Biochemist: An arginine stands on a loop of our target, an HTH cro/C1-type domain-containing protein, beside two lysines and an exposed helix face. What suits such a site?

The target is: MKNNMRLLLAKQRKKTSDVAEATGISKSTLTALYYERAKSPTLDTLKKVSSFLGVTIDEFLDVKD

The starting minibinder is: SRRAFIRRGLRRAKEHLVAAGDNELLIGADETINIVDDEPGPAGDRAIERRMRAILAGLRKRERSPLLLRAERIMERLLA

Backbone model:
Amino acid sequence: MKNNMRLLLAKQRKKTSDVAEATGISKSTLTALYYERAKSPTLDTLKKVSSFLGVTIDEFLDVKD
Amino acid sequence: SRRAFIRRGLRRAKEHLVAAGDNELLIGADETINIVDDEPGPAGDRAIERRMRAILAGLRKRERSPLLLRAERIMERLLA
């Protein structure tokens, strides 16, 4: 699933481990999102990750060219 | 230390890449910083150098803007 996790983490100087600590989401789940390998992330996961990054779910998923 | 020097340089180059809106090279710089932080030893050193050379090659293919030229100069200093 395409998403802005890599870009937002880079801009905010944060790592996948920071997301795991803040949200309690497993490192394997977050790594799958980071590399866009997640097929069906839960709504709860999308909500928690986007909230941590300070964006809406729509902004989190809206990859610009 | 040399890794501290590289980390500071990559962060400064990343600032110019953010301002230039170059998302591809910005992500590359950030992931290289992660290797500096997370991958000690000679294999980490080799990975850092390879990634920095790839960033520099990418910069040399970009348009010659002041922001991208400043990032290019930083990368050249880190690889010197």
């Amino acid at each position: 699933m395409k998403n802005n996790m890599r870009l937002l983490l880079a801009k905010q100087r944060k790592k996948t481990s920071d997301v795991a600590e803040a949200t309690g989401i497993s490192k394997s789940t977050l790594t799958a999102l980071y590399y866009e390998r997640a097929k069906s992330p839960t709504l709860d996961t999308l909500k928690k990750v986007s909230s941590f990054l300070g964006v809406t779910i729509d902004e989190f998923l809206d990859v610009k060219d | 230390s040399r890794r501290a020097f590289i980390r500071r340089g990559l962060r400064r180059a990343k600032e110019h890449l953010v301002a230039a809106g170059d998302n591809e090279l910005l992500i590359g710089a950030d992931e290289t910083i992660n290797i500096v932080d997370d991958e000690p030893g000679p294999a980490g050193d080799r990975a850092i150098e390879r990634r920095m050379r790839a960033i520099l090659a990418g910069l040399r293919k970009r348009e010659r803007s002041p922001l991208l030229l400043r990032a290019e100069r930083i990368m050249e200093r880190l690889l010197a």

Structural biologist: That arginine is target R13, and I'll mark target residues that way; all others are the binder's. Every structure here is computed, and each substitution's effect is deduced from a predicted interface score, not measured.

Biochemist: The first round is I27F+D30R+N34F. I27 rests against target R6 and L7, D30 meets target A10, and N34 grazes target K15. What happens?

Structural biologist: The variant is far inferior to the start by the score, with no reliable placement. Bulkier side chains may crowd the target helix, and arginine may be repelled by this basic surface.

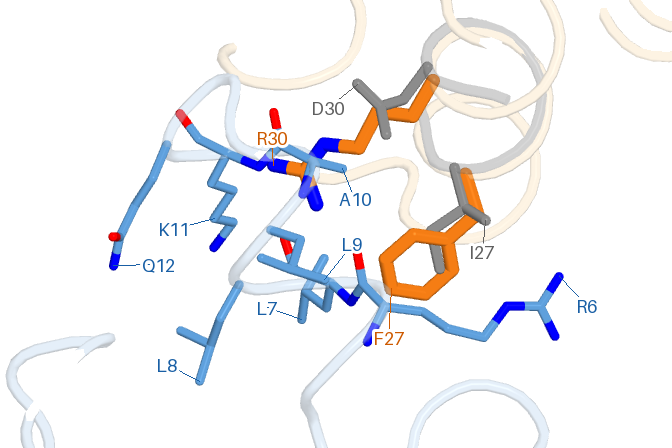
I27F+D30R overlaid on the earlier pose near target R6, L7 and A10, with old side chains gray, new ones orange and target residues blue. Throughout, dashed lines are the polar contacts of just the one model drawn; the discussion ignores those that don't recur across predictions.

Biochemist: What about R11Y+E15R+N34E? R11 lies near the like-charged target R13, E15 forms a salt bridge with it, and N34 brushes target K15.

Structural biologist: That is predicted to be very damaging, and the docking becomes uncertain. Reversing the charge at 15 plausibly turns attraction into repulsion, though its effect isn't isolated.

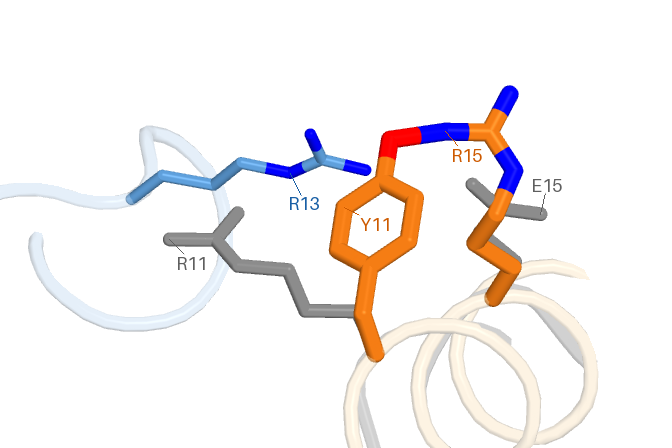
R11Y+E15R overlaid on the earlier pose beside target R13.

Biochemist: And N23V+D38E? N23 contacts target L7, while D38 pairs with target K15.

Structural biologist: It is computed to be strongly unfavorable, so the start remains the current lead. No trustworthy arrangement emerges. Perhaps 23 prefers a polar side chain, or the salt bridge suits aspartate's shorter reach.

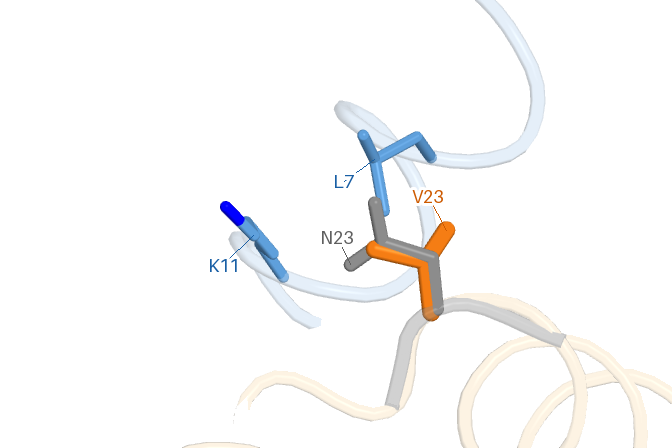
N23V overlaid on the earlier pose near target L7 and K11.

Biochemist: Next is K14H+N23D+P40D. K14 hydrogen-bonds to the backbone of target A10, close to target R13. N23 touches target L7, and P40, in a loop, has no consistent contact.

Structural biologist: This is a far better predicted binder and becomes the current lead. H14 keeps the hydrogen bond and lies against target R13, probably easing repulsion because histidine is mostly neutral. D23 still meets target L7, and D40 has no regular partner. L26, I27 and N34 gain packing against target L7, A10 and K15, respectively. The credit belongs to the set.

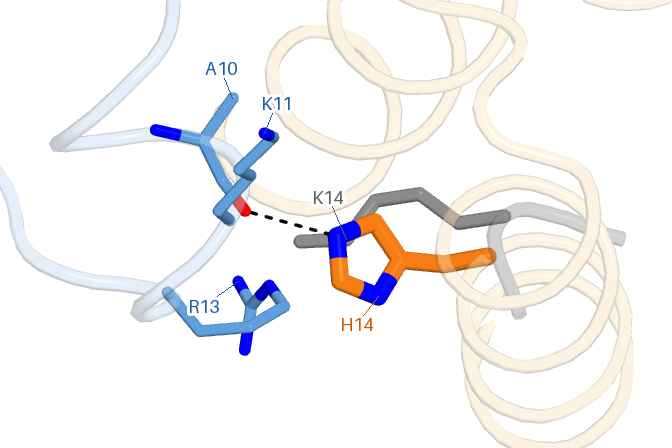
K14H with target A10, K11 and R13.

Biochemist: From there, what does D23L+D37Q+D38Y do? D23 sits against target L7, D37 skims target K15, and D38 makes a salt bridge to that lysine.

Structural biologist: It is predicted to destabilize the complex severely, leaving no dependable geometry. Removing both acids near target K15 is a plausible cause, although leucine at 23 could contribute.

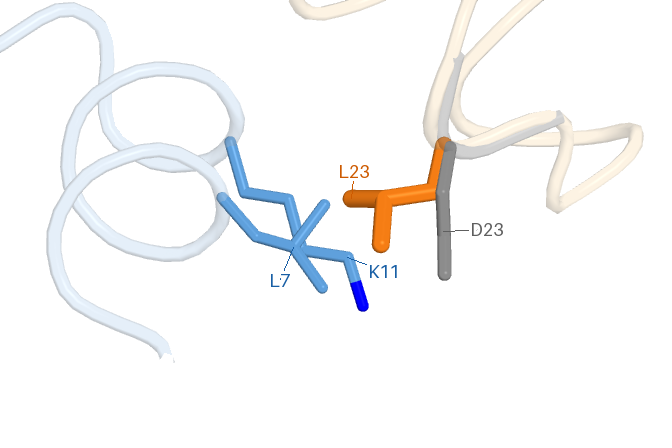
D23L overlaid on the earlier pose near target L7 and K11.

Biochemist: How does R7Y+I27E fare? R7 is near the positive charge of target R13, and I27 covers target R6, L7 and A10.

Structural biologist: It ranks far inferior to the current lead by the score, and cannot be placed with confidence. I suspect glutamate sheds water at too high a cost to replace isoleucine on that nonpolar patch.

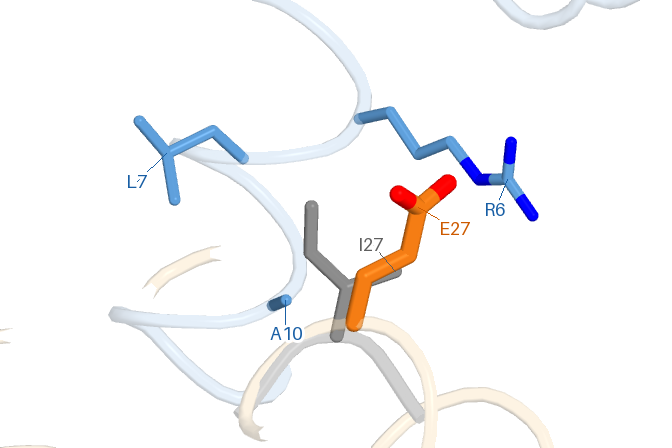
I27E overlaid on the earlier pose against target R6, L7 and A10.

Biochemist: Take R11S+D30Q. R11 presses against target R13 despite their like charges, and D30 contacts target A10.

Structural biologist: The pair is predicted to be advantageous and is carried forward. S11 hydrogen-bonds to target R13, including through backbone, and H14 gains a hydrogen bond to it too. Q30 spans target A10 and R13. Replacing a competing positive charge with a small polar group likely lets the target arginine settle, though glutamine may help as well.

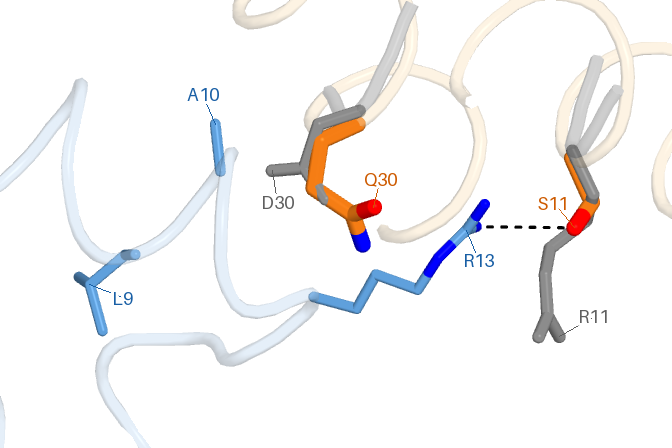
R11S+D30Q with target L9, A10 and R13.

Biochemist: In H16A+D23N+M75I, only D23 has a steady contact beforehand, with target L7. What is the result?

Structural biologist: The set is predicted to be tolerated, scoring about the same, and the current lead stays. N23 keeps that contact, suggesting the charge is dispensable, while A16 and I75 remain outside the interface.

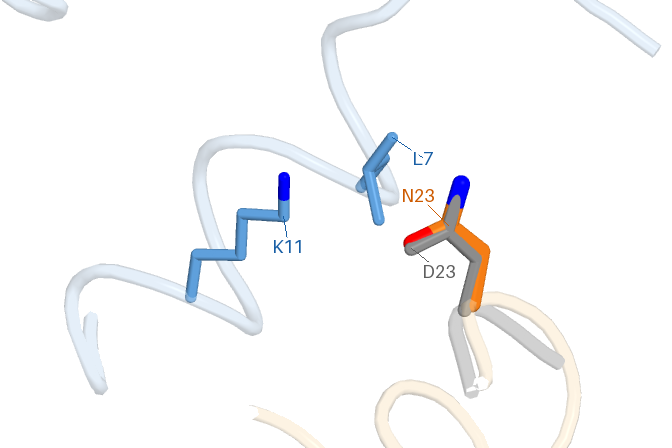
D23N with target L7 and K11.

Biochemist: Then I33Y+D37E+D38Q? I33 lightly touches target R13, D37 grazes target K15, and D38 pairs with that lysine.

Structural biologist: A much poorer predicted binder results. Y33 and E37 make no lasting contact, and Q38 only brushes target K15 and S17. L26 also loses target L7, and I27 loses target A10. A neutral amide cannot preserve the salt bridge, which may explain part of the drop.

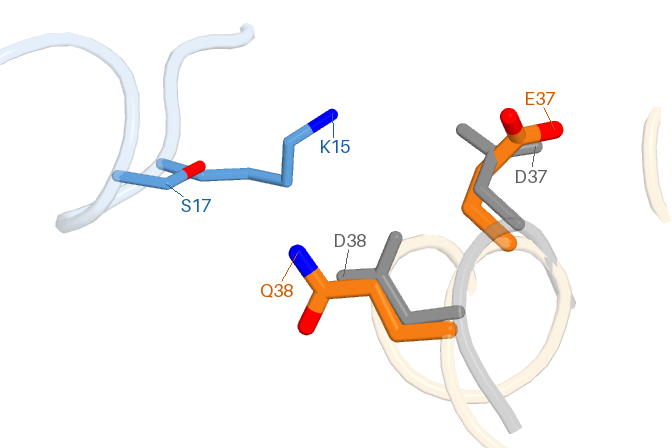
D37E+D38Q with target K15 and S17.

Biochemist: Consider L26F+I27V+E31D. L26 lies across target L7, A10 and K11, and I27 across target R6, L7 and A10. E31 has a salt bridge to target R6 and a hydrogen bond to target Y34.

Structural biologist: Together they are computed to be highly unfavorable, with no convincing bound arrangement. Each substitution keeps its broad chemical class, so shape and reach probably matter along this part of the binder's second helix.

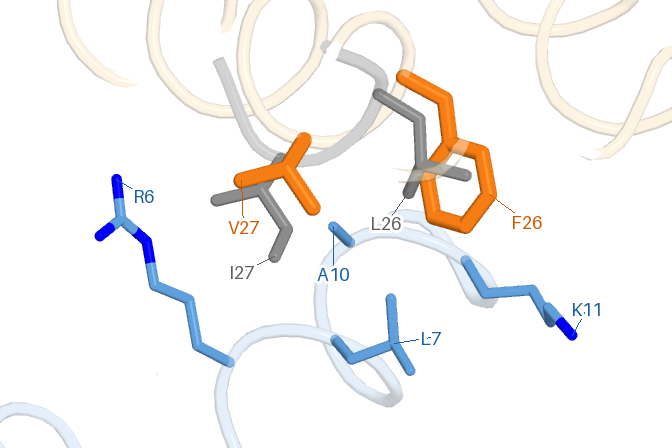
L26F+I27V with target R6, L7, A10 and K11.

Biochemist: What of H14E+Q30E? H14 hydrogen-bonds to target R13 and the backbone of target A10, and Q30 rests on both residues.

Structural biologist: They are predicted to destabilize the complex greatly. E14 gains a salt bridge to target R13, D37 gains one to target K15, and E30 keeps its packing. But the backbone hydrogen bond goes, L26 leaves target L7 and A10, and I27 leaves target A10. Added charge pairing apparently cannot repay those losses.

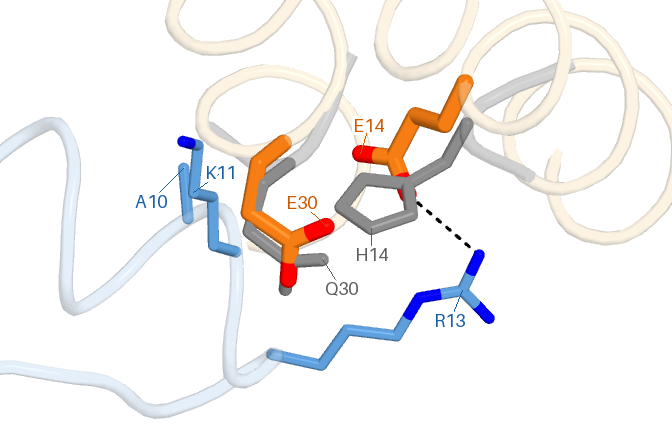
H14E+Q30E with target A10, K11 and R13.

Biochemist: Now E15S+V18L+D23N. E15 only skims target R13 at this stage, V18 has no regular partner, and D23 touches target L7.

Structural biologist: This variant is superior by the score and takes over as the current lead. S15 hydrogen-bonds to target R13, L18 reaches target K11, and N23 stays on target L7, although L26 loses target L7 and I27 loses target A10. Leucine's extra length may let it meet the lysine's hydrocarbon stem. Since D23N also appears in a neutral round, the other two are likelier contributors.

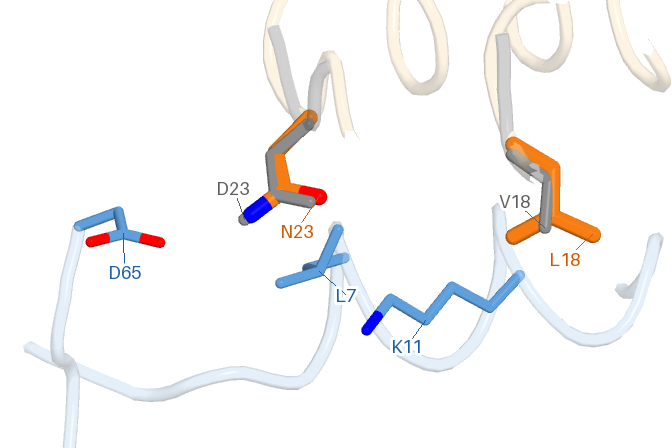
V18L+D23N with target L7, K11 and D65.

Biochemist: How about S11D+A29V+N34D? S11 hydrogen-bonds to target R13, A29 lacks a steady contact, and N34 leans on target K15.

Structural biologist: That is computed to be unfavorable, though less drastically than the earlier losses. D11 keeps the backbone hydrogen bond and forms a salt bridge with target R13, D34 retains its packing, and V29 stays uninvolved. E31 stops packing against target Y34, but the contacts offer no clear explanation.

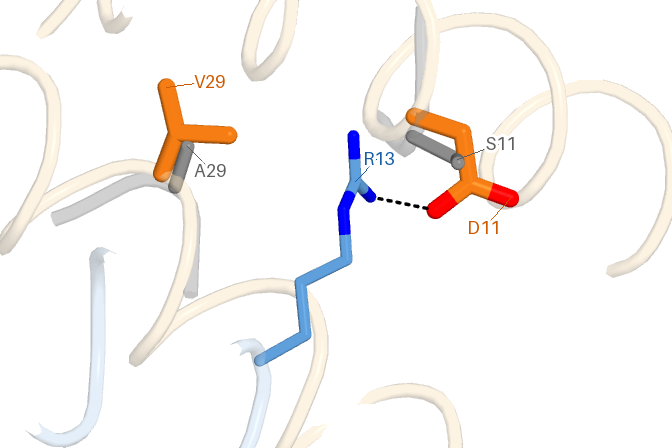
S11D+A29V with target R13.

Biochemist: And Q30F+E31H+D37Y? Q30 contacts target A10 and R13, E31 engages target R6 and Y34, and D37 just reaches target K15.

Structural biologist: The combination is predicted to be severely damaging, and its position on the target is unresolved. Three rings may be hard to accommodate, and histidine would probably forfeit the salt bridge to target R6.

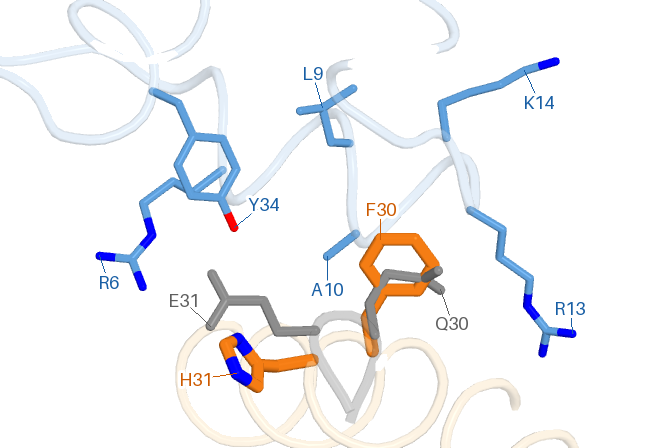
Q30F+E31H with target R6, A10, R13 and Y34.

Biochemist: What happens with I27Q+Q30E? I27 sits on target R6 and L7, and Q30 on target A10 and R13.

Structural biologist: It is a far poorer predicted binder, without a reliable docking. As with I27E, a polar group may suit that patch badly, though Q30E has also appeared in another large loss.

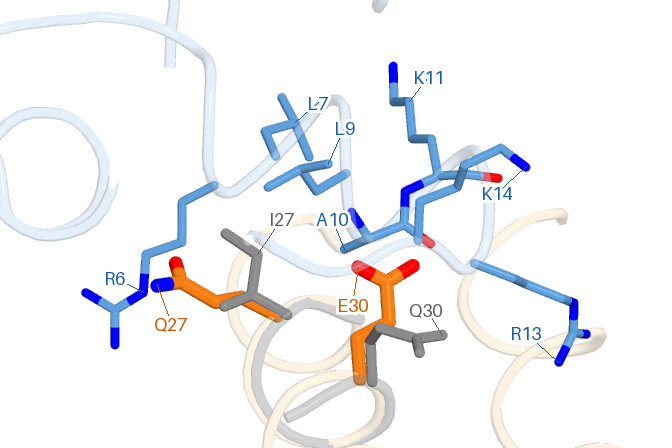
I27Q+Q30E overlaid on the earlier pose near target R6, L7, A10 and R13.

Biochemist: And E31G+I33L? E31 pairs with target R6 and both hydrogen-bonds to and rests against target Y34, while I33 grazes target R13.

Structural biologist: By the score it is far inferior to the current lead. G31 retains only a faint touch on target Y34, and L33 has no steady contact, although D37 now leans on target K15. Glycine removes the carboxylate and may also loosen the helix.

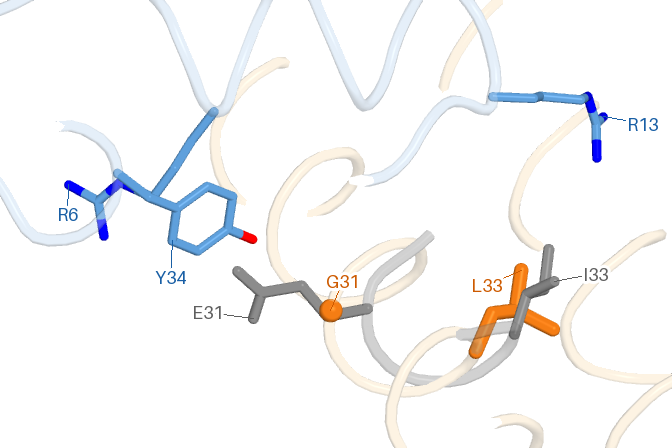
E31G+I33L with target R6, R13 and Y34.

Biochemist: Which design ranks highest overall?

Structural biologist: The one from the twelfth round, a far better predicted binder than the start, with a confidently modelled interface. It carries R11S+K14H+E15S+V18L+D30Q+P40D, with asparagine back at 23.

Its sequence is: SRRAFIRRGLSRAHSHLLAAGDNELLIGAQETINIVDDEDGPAGDRAIERRMRAILAGLRKRERSPLLLRAERIMERLLA

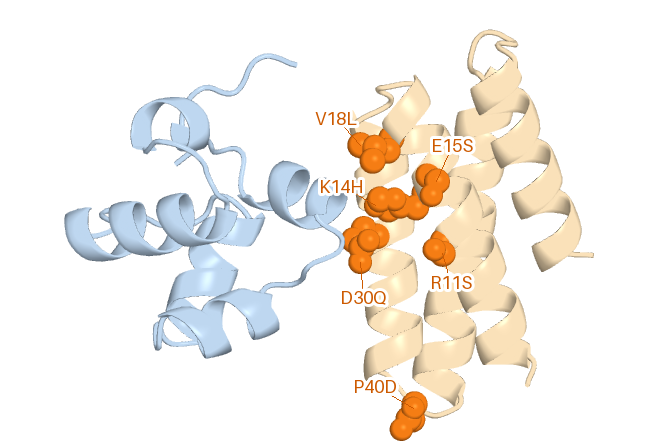
The whole final complex, with the target pale blue, the binder pale orange and side chains that differ from the start as orange spheres.

Biochemist: So what does this target want from a binder?

Structural biologist: The predictions favor surrounding target R13 with neutral polar groups: S11, H14 and S15 on the first helix, and Q30 on the second. H14 also holds the backbone of target A10. They favor aliphatic side chains against the target helix, with L18 on target K11, L26 on target A10 and K11, and I27 on target R6 and L7, alongside asparagine or aspartate at 23. Acids suit two particular places: E31 at target R6 and Y34, and D38 at target K15, where N34 adds packing.

Because substitutions come in groups, individual preferences remain inferences. Still, the predictions argue against positive charges near target R13, polar or aromatic replacements for I27, disturbing E31 or D38, and adding acids simply because the target is basic.